Biochemist: The target is bacterial steroid delta-isomerase: MTSTRATRTCATASISVASSSTDMASRDEIVAIPDRYIAAVAAGDVDTIMSLYNDNPRVEDPIGEPAHEGVDAVRAFYTQLRDSGFKISLTRITPVCVAGGNEAAFAFRVDVDLGEMTMSMVTHDTMVFDEDGRISQMRAYADSQATPES

The starting minibinder is: SEEERQLRIRRLKEVIRQVVRNMTGRDDEEVFQEVVNAETPEELDRIIARSPNRPALFMNGMRLALRELKALQ

This is the structural model for those sequences.
């Protein structure tokens, strides 16, 4: 019978498990979230948006307005965006910077199709992630009075 | 052309109506008229402040539509 010596000595040598590595996978998962988020927002895919959040999220969008707290309030916020009837496009314009092990910062350009013209703005967002890699807090520096140069 | 200008005016007003409907939950003619008649950003901000549901994207879109509307009139 084959003694699977390889399974016992693989703890240090089986770097394919290490290359799917816990540290890289965790950072790589966090780094991927902002692009999944903006794709879901642009598609109006509220279920996918909510799947990125944990079970007790807090959303400040924009900062300075009342926060949306808890799954029901956060779902209602994104449903309102979807139900506006405007086509919204989002493009990430910075790298995703990960710090503190569980926080990310980035910026989006937002384009809203108004028919006769496009409204464009930049928002700087931060996300805090829980241990499962799901968003626990989202804060948007979305200054409605600051418009991009045309 | 004057026909093209009038069409643009109508479509900009439709944008504003759509935002007002999103803000208020209904086709609110009074709020719509207040918005189109606002003369300053501060006047518009006071109208907006009456709604707890004012996503930055839509408020900024409405400000831009109003500015363009005023420039055509």
């Amino acid at each position: 019978m084959t003694s699977t010596r390889a399974t016992r000595t693989c703890a240090t040598a089986s770097i394919s498990v290490a290359s799917s590595s816990t540290d890289m996978a965790s950072r790589d998962e966090i780094v991927a979230i902002p692009d999944r988020y903006i794709a879901a927002v642009a598609a109006g895919d509220v279920d996918t948006i909510m799947s990125l959040y944990n079970d007790n999220p807090r959303v400040e969008d924009p900062i300075g307005e009342p926060a949306h707290e808890g799954v029901d309030a956060v779902r209602a916020f994104y449903t309102q965006l979807r139900d506006s009837g405007f086509k919204i496009s989002l493009t990430r314009i910075t790298p995703v910077c990960v710090a503190g092990g569980n926080e990310a910062a980035f910026a989006f350009r937002v384009d809203v199709d108004l028919g006769e013209m496009t409204m464009s703005m930049v928002t700087h967002d931060t996300m805090v992630f829980d241990e499962d890699g799901r968003i626990s807090q989202m804060r948007a520096y979305a200054d409605s009075q600051a418009t991009p140069e045309s | 052309s004057e026909e093209e200008r009038q069409l643009r005016i109508r479509r900009l007003k439709e944008v504003i109506r759509q935002v007002v409907r999103n803000m208020t939950g209904r086709d609110d003619e009074e709020v719509f008229q207040e918005v189109v008649n606002a003369e300053t950003p501060e006047e518009l901000d006071r109208i907006i402040a009456r709604s707890p549901n004012r996503p930055a994207l839509f408020m900024n879109g409405m400000r831009l539509a109003l500015r363009e509307l005023k420039a055509l009139q």

Structural biologist: All structures and binding effects here are predictions, plausible perhaps, but not measured.

Biochemist: What does N22Y/N60Q do to the binder?

Structural biologist: Predicted affinity is lower. In helix 1, Tyr22 still touches target Gln80 but lacks asparagine's hydrogen bond to it. In helix 4, Gln60 keeps target Ser144 and trades Met119 for Met121. Binder Pro55 also loses target Phe77 and Leu81. Either substitution could be responsible.

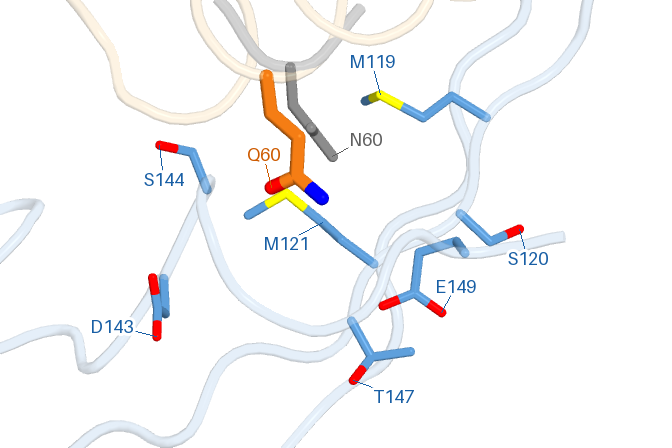
N60Q, with the old side chain gray, the new one orange, and target residues including Met119, Met121 and Ser144 blue. Only one of the repeated predictions is pictured each time, with dashes for its possible hydrogen bonds; the description keeps to bonds found in a majority of the models.

Biochemist: And L64K, in helix 4?

Structural biologist: Computed binding goes down. Leu64 lies against target Met117 and Met119, whereas lysine keeps only Met119, and binder Pro55 loses target Leu81. Those methionines probably suit a nonpolar neighbor better than a charged one.

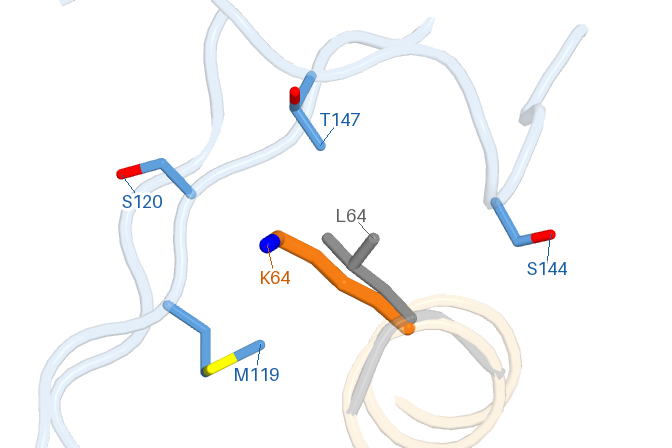
L64K near target Met119 and Ser144, with the old binder laid onto the new pose.

Biochemist: How does R8M/R63G fare?

Structural biologist: The modelled interaction gets weaker. In the parent sequence, Arg8 in helix 1 forms a salt bridge with target Glu116, and Arg63 in helix 4 hydrogen-bonds to target Ser144. Neither replacement offers that chemistry, but this candidate cannot be placed reliably, so its contacts are unknown.

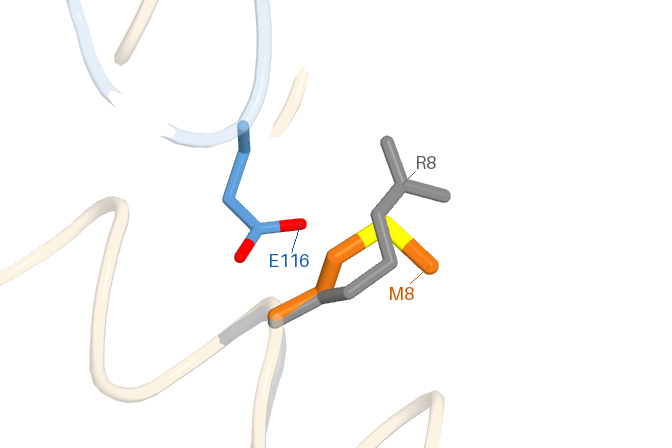
R8M near target Glu116, with the candidate laid onto the earlier design's pose.

Biochemist: What about L12V/A56D?

Structural biologist: Predicted affinity is much lower. Leu12 in helix 1 normally rests on target Met117, and Ala56 in helix 4 on target Pro62. Valine may fall short, or aspartate may bury a charge, but the pose is too uncertain to tell.

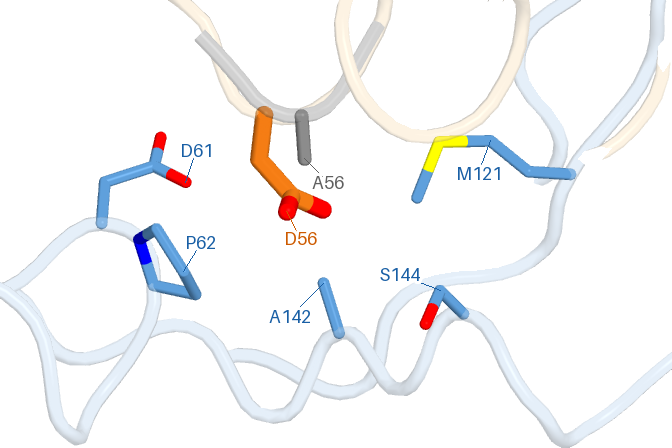
A56D among target Asp61, Pro62 and Met121.

Biochemist: What happens with F58M, in helix 4?

Structural biologist: Computed binding drops. Phe58 meets target Leu81, Ser84, Phe86 and Ile88, and methionine retains all but Ile88. A rigid aromatic ring seems to fill this largely hydrophobic patch better than a slim, flexible chain.

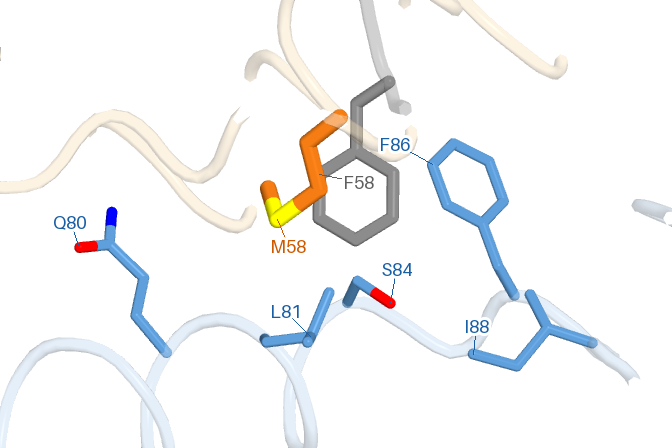
F58M beside target Leu81, Ser84, Phe86 and Ile88.

Biochemist: And A56R/F58W?

Structural biologist: It weakens the modelled interaction. Both helix 4 side chains grow, where alanine meets target Pro62 and phenylalanine meets the patch around target Phe86. Crowding or the added charge could be the cause, though no dependable pose emerges.

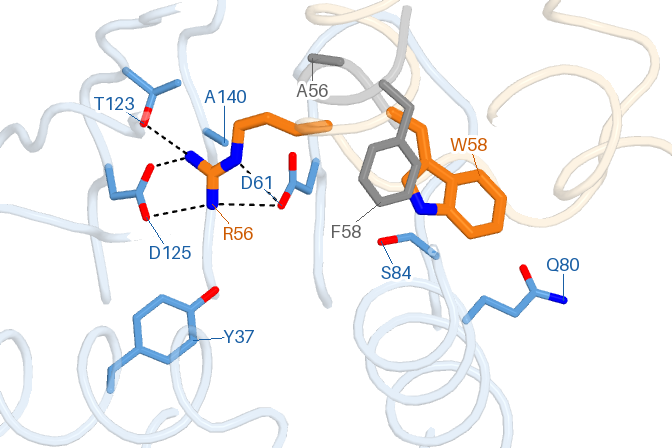
A56R/F58W with target residues including Asp61, Gln80 and Ser84.

Biochemist: What does R11D/L64Q give?

Structural biologist: Lower predicted affinity, so the starting design remains the parent sequence. Arg11 in helix 1 makes a salt bridge with target Glu116, which aspartate would likely repel. Glutamine puts a polar group where Leu64 meets target Met117 and Met119. Both explanations are tentative, since the candidate's placement is unresolved.

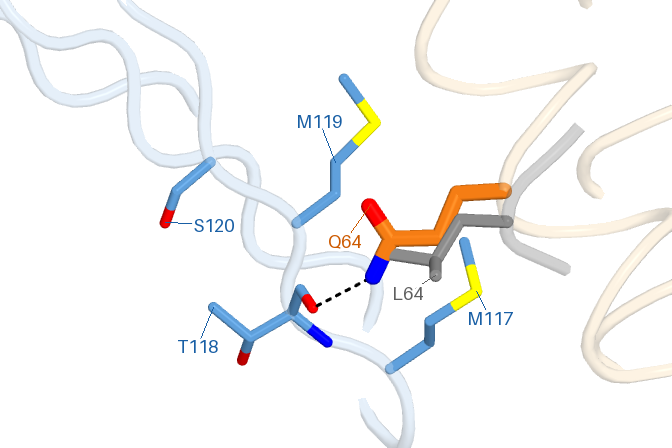
L64Q near target Met117 and Met119.

Biochemist: How about V15I/P55Q?

Structural biologist: Computed binding goes up sharply, and this becomes the parent sequence. In the loop before helix 4, Gln55 keeps proline's contacts with target Phe77, Gln80 and Leu81, adding hydrogen bonds to Gln80 and the Phe77 backbone. In helix 1, Ile15 keeps target Leu114 and exchanges Phe86 for Met117. Binder Asn22 moves its hydrogen bond from target Gln80 to the Ser84 backbone. Glutamine can donate hydrogen bonds where proline cannot, which may help, but neither substitution can take sole credit.

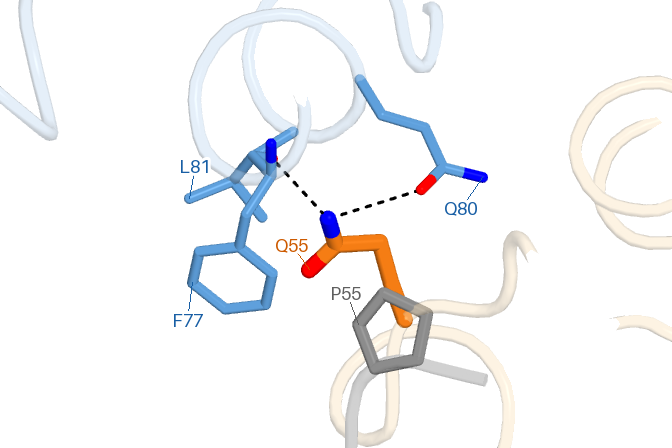
P55Q beside target Phe77, Gln80 and Leu81.

Biochemist: On that background, what does R11N do?

Structural biologist: The modelled interaction is weaker. Asn11 touches and hydrogen-bonds to target Glu116, but a neutral amide apparently cannot replace arginine's salt bridge. Binder Asn22 also switches its hydrogen bonding from target Ser84 back to Gln80.

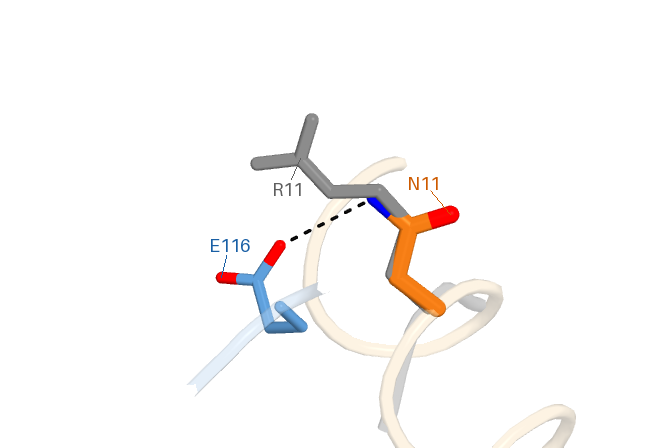
R11N beside target Glu116.

Biochemist: And R11H?

Structural biologist: Predicted affinity is far lower. Histidine, usually neutral, likewise turns the salt bridge with target Glu116 into a hydrogen bond. Wider losses may explain the larger drop: binder Leu12 and Leu64 part from target Glu116 and Met117 respectively, and binder Gln18 loses its hydrogen bond to target Ser84's backbone.

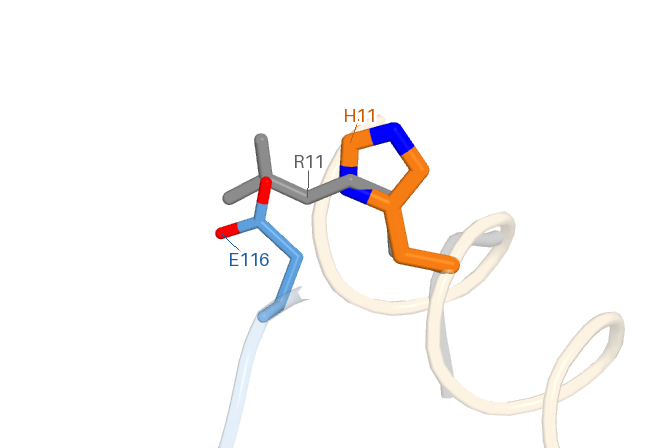
R11H beside target Glu116.

Biochemist: What about R8H, one helical turn earlier?

Structural biologist: Computed binding falls steeply. His8 stays against target Glu116, with a hydrogen bond in place of the salt bridge, and binder Gln55 loses its hydrogen bond to target Gln80. The glutamate appears to favor positive partners at both binder positions.

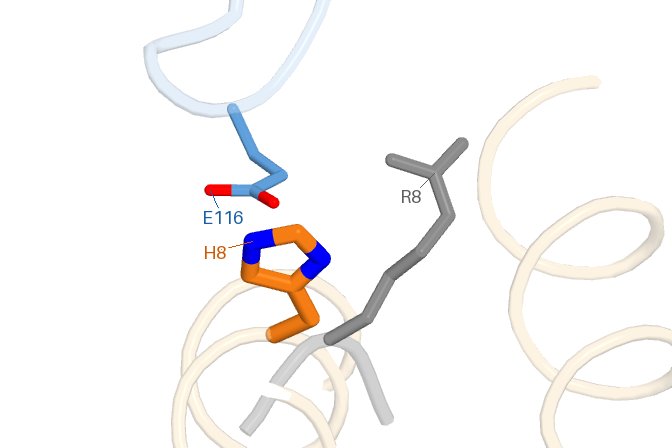
R8H beside target Glu116.

Biochemist: How does Q18W, in helix 1, compare?

Structural biologist: The modelled interaction gets much weaker. Gln18 lies against target Phe86 and hydrogen-bonds to the Ser84 backbone. A bulky indole may not fit that arrangement, but there is no trustworthy pose to confirm this.

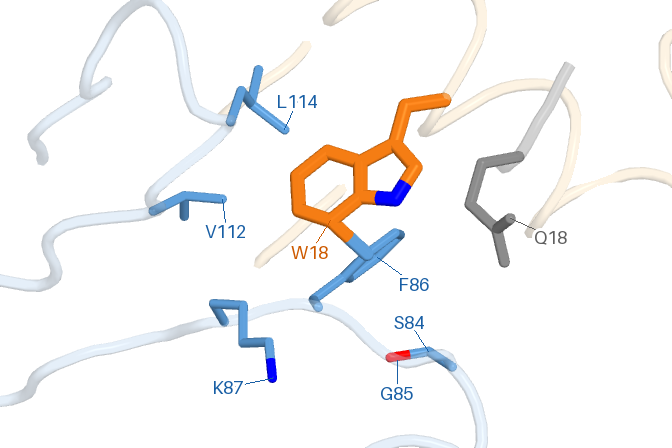
Q18W near target Ser84, Phe86 and Leu114.

Biochemist: And R11S/R54Q?

Structural biologist: This candidate has much lower predicted affinity. Ser11 only hydrogen-bonds to target Glu116. In the binder's loop, Arg54's salt bridge with target Glu65 gives way to a glutamine that just grazes target Gln80. Binder Arg8 loses its salt bridge too, while binder Leu12 and Phe58 shed contacts. Lost charge pairing is a plausible cause, though each substitution's share is unclear.

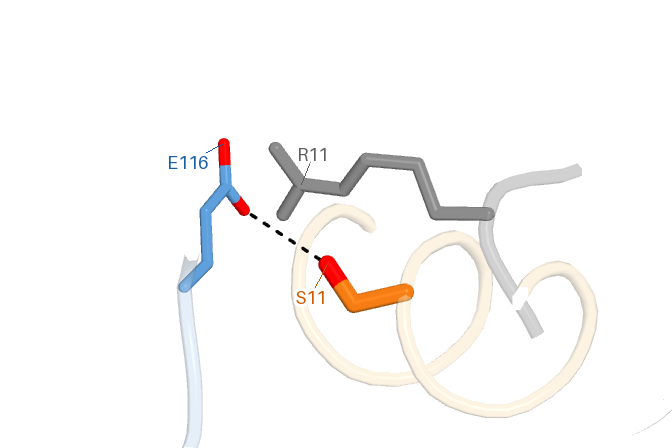
R11S beside target Glu116.

Biochemist: What happens with R11Y?

Structural biologist: Computed binding goes down substantially. Tyr11 rests on target Met117 instead of pairing with Glu116, and the binder shifts. Its Arg8 loses the salt bridge, its Leu12 leaves target Glu116, and its Phe58 leaves target Ile88. Aromatic packing seems a poor exchange for arginine's charge.

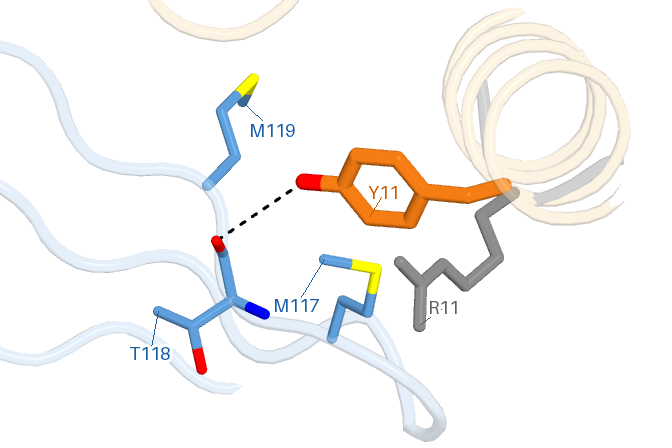
R11Y near target Met117, Thr118 and Met119, with the old binder laid onto the new pose.

Biochemist: What about R8E/Q55L?

Structural biologist: The modelled interaction is far weaker. Glu8 finds no stable partner, probably being repelled by target Glu116, and binder Arg11 also loses its salt bridge there. Leu55 still touches target Phe77, Gln80 and Leu81 but cannot make glutamine's hydrogen bonds. Binder Gln18 loses its bond to target Ser84 as well, so several losses may contribute.

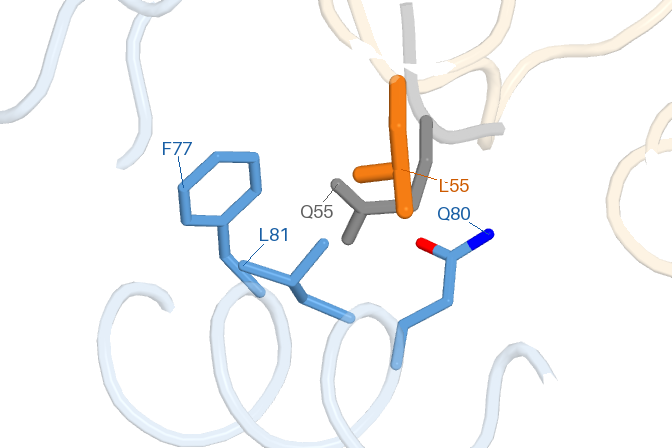
Q55L beside target Phe77, Gln80 and Leu81.

Biochemist: And V19L, in helix 1?

Structural biologist: Predicted affinity is higher, making this the parent sequence. Leucine contacts target Phe86 just as valine does, but its longer reach may adjust how the binder sits. Binder Met59 now meets target Pro62 and Glu65, and binder Arg54 adds packing against Glu65. Meanwhile, binder Gln55 loses target Leu81 and its hydrogen bond to Gln80, and binder Leu57 loses target Val110. The contacts only partly explain the gain.

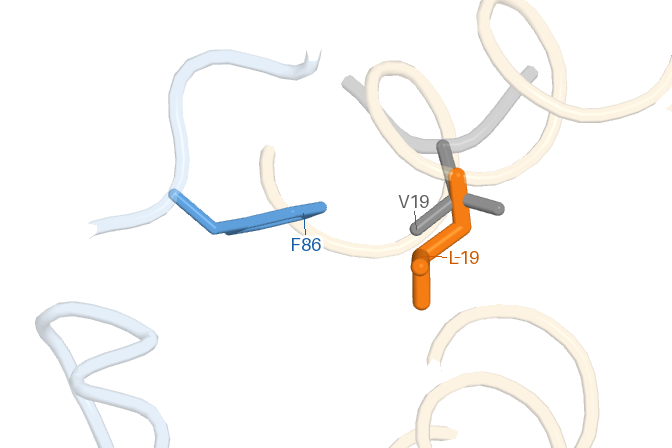
V19L beside target Phe86.

Biochemist: What does Q18R do from there?

Structural biologist: Computed binding goes down. Arg18 keeps target Phe86, but its hydrogen bond goes to the backbone of target Gly85 rather than Ser84. Binder Leu57 also gains target Ile88. Glutamine's smaller size may suit this spot, which would fit the tryptophan result too.

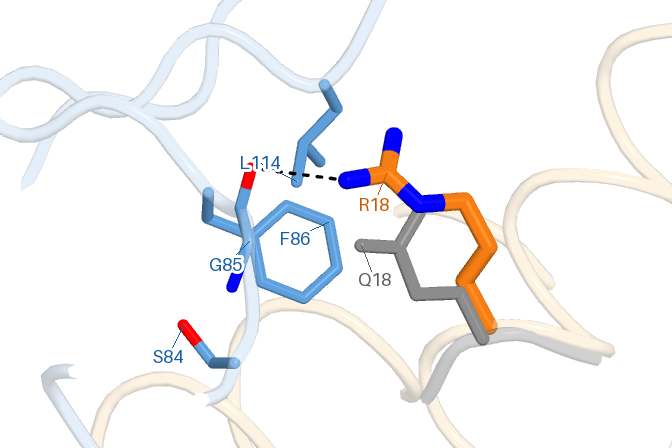
Q18R near target Ser84, Gly85 and Phe86.

Biochemist: How does A56F fare?

Structural biologist: Predicted affinity is essentially unchanged, so the parent sequence keeps alanine. Phe56 retains target Pro62 and also reaches Met121, Ala142, Asp143 and Ser144. Binder Leu57 gains target Ile88, while binder Asn60 loses target Met121. There is apparently room for a ring, but the extra contacts bring no clear benefit.

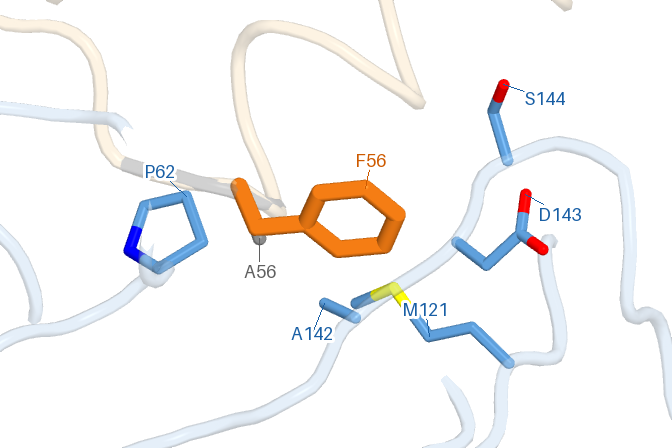
A56F among target Pro62, Met121, Ala142, Asp143 and Ser144.

Biochemist: Which design comes out best overall?

Structural biologist: The one carrying V15I/V19L/P55Q, with much higher predicted affinity than the start: SEEERQLRIRRLKEIIRQLVRNMTGRDDEEVFQEVVNAETPEELDRIIARSPNRQALFMNGMRLALRELKALQ

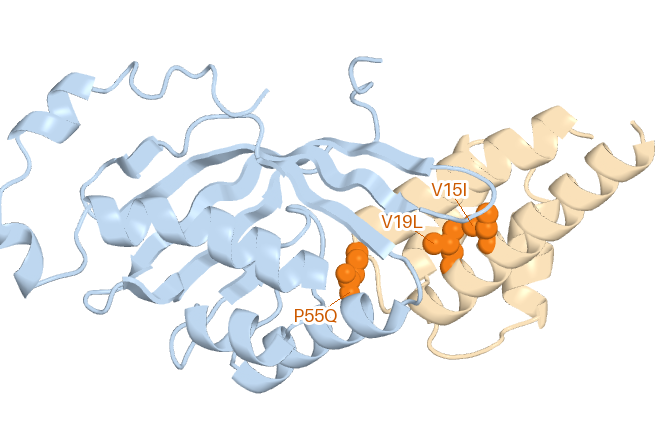
The final complex, with the target pale blue, the binder pale orange and the V15I/V19L/P55Q side chains as orange spheres.

Biochemist: So what does this target want from a binder?

Structural biologist: The predictions favor arginines at binder positions 8 and 11, facing target Glu116. Binder Arg54 pairs with target Glu65 and binder Arg63 bonds to target Ser144, though neither contribution is isolated.

They also favor nonpolar packing: binder Leu19 on target Phe86, binder Phe58 beside target Ser84, and binder Leu64 on target Met117 and Met119. Glutamines at binder positions 18 and 55 hydrogen-bond to the target backbone at Ser84 and Phe77, with the gain from Gln55 seen only together with binder Ile15, which rests on target Leu114.

On the binder, the predictions argue against neutral or acidic residues at 8 and 11, tryptophan or arginine at 18, methionine at 58 and lysine at 64. Position 56 accepts alanine or phenylalanine, while charge there is suspect, on evidence from paired substitutions only.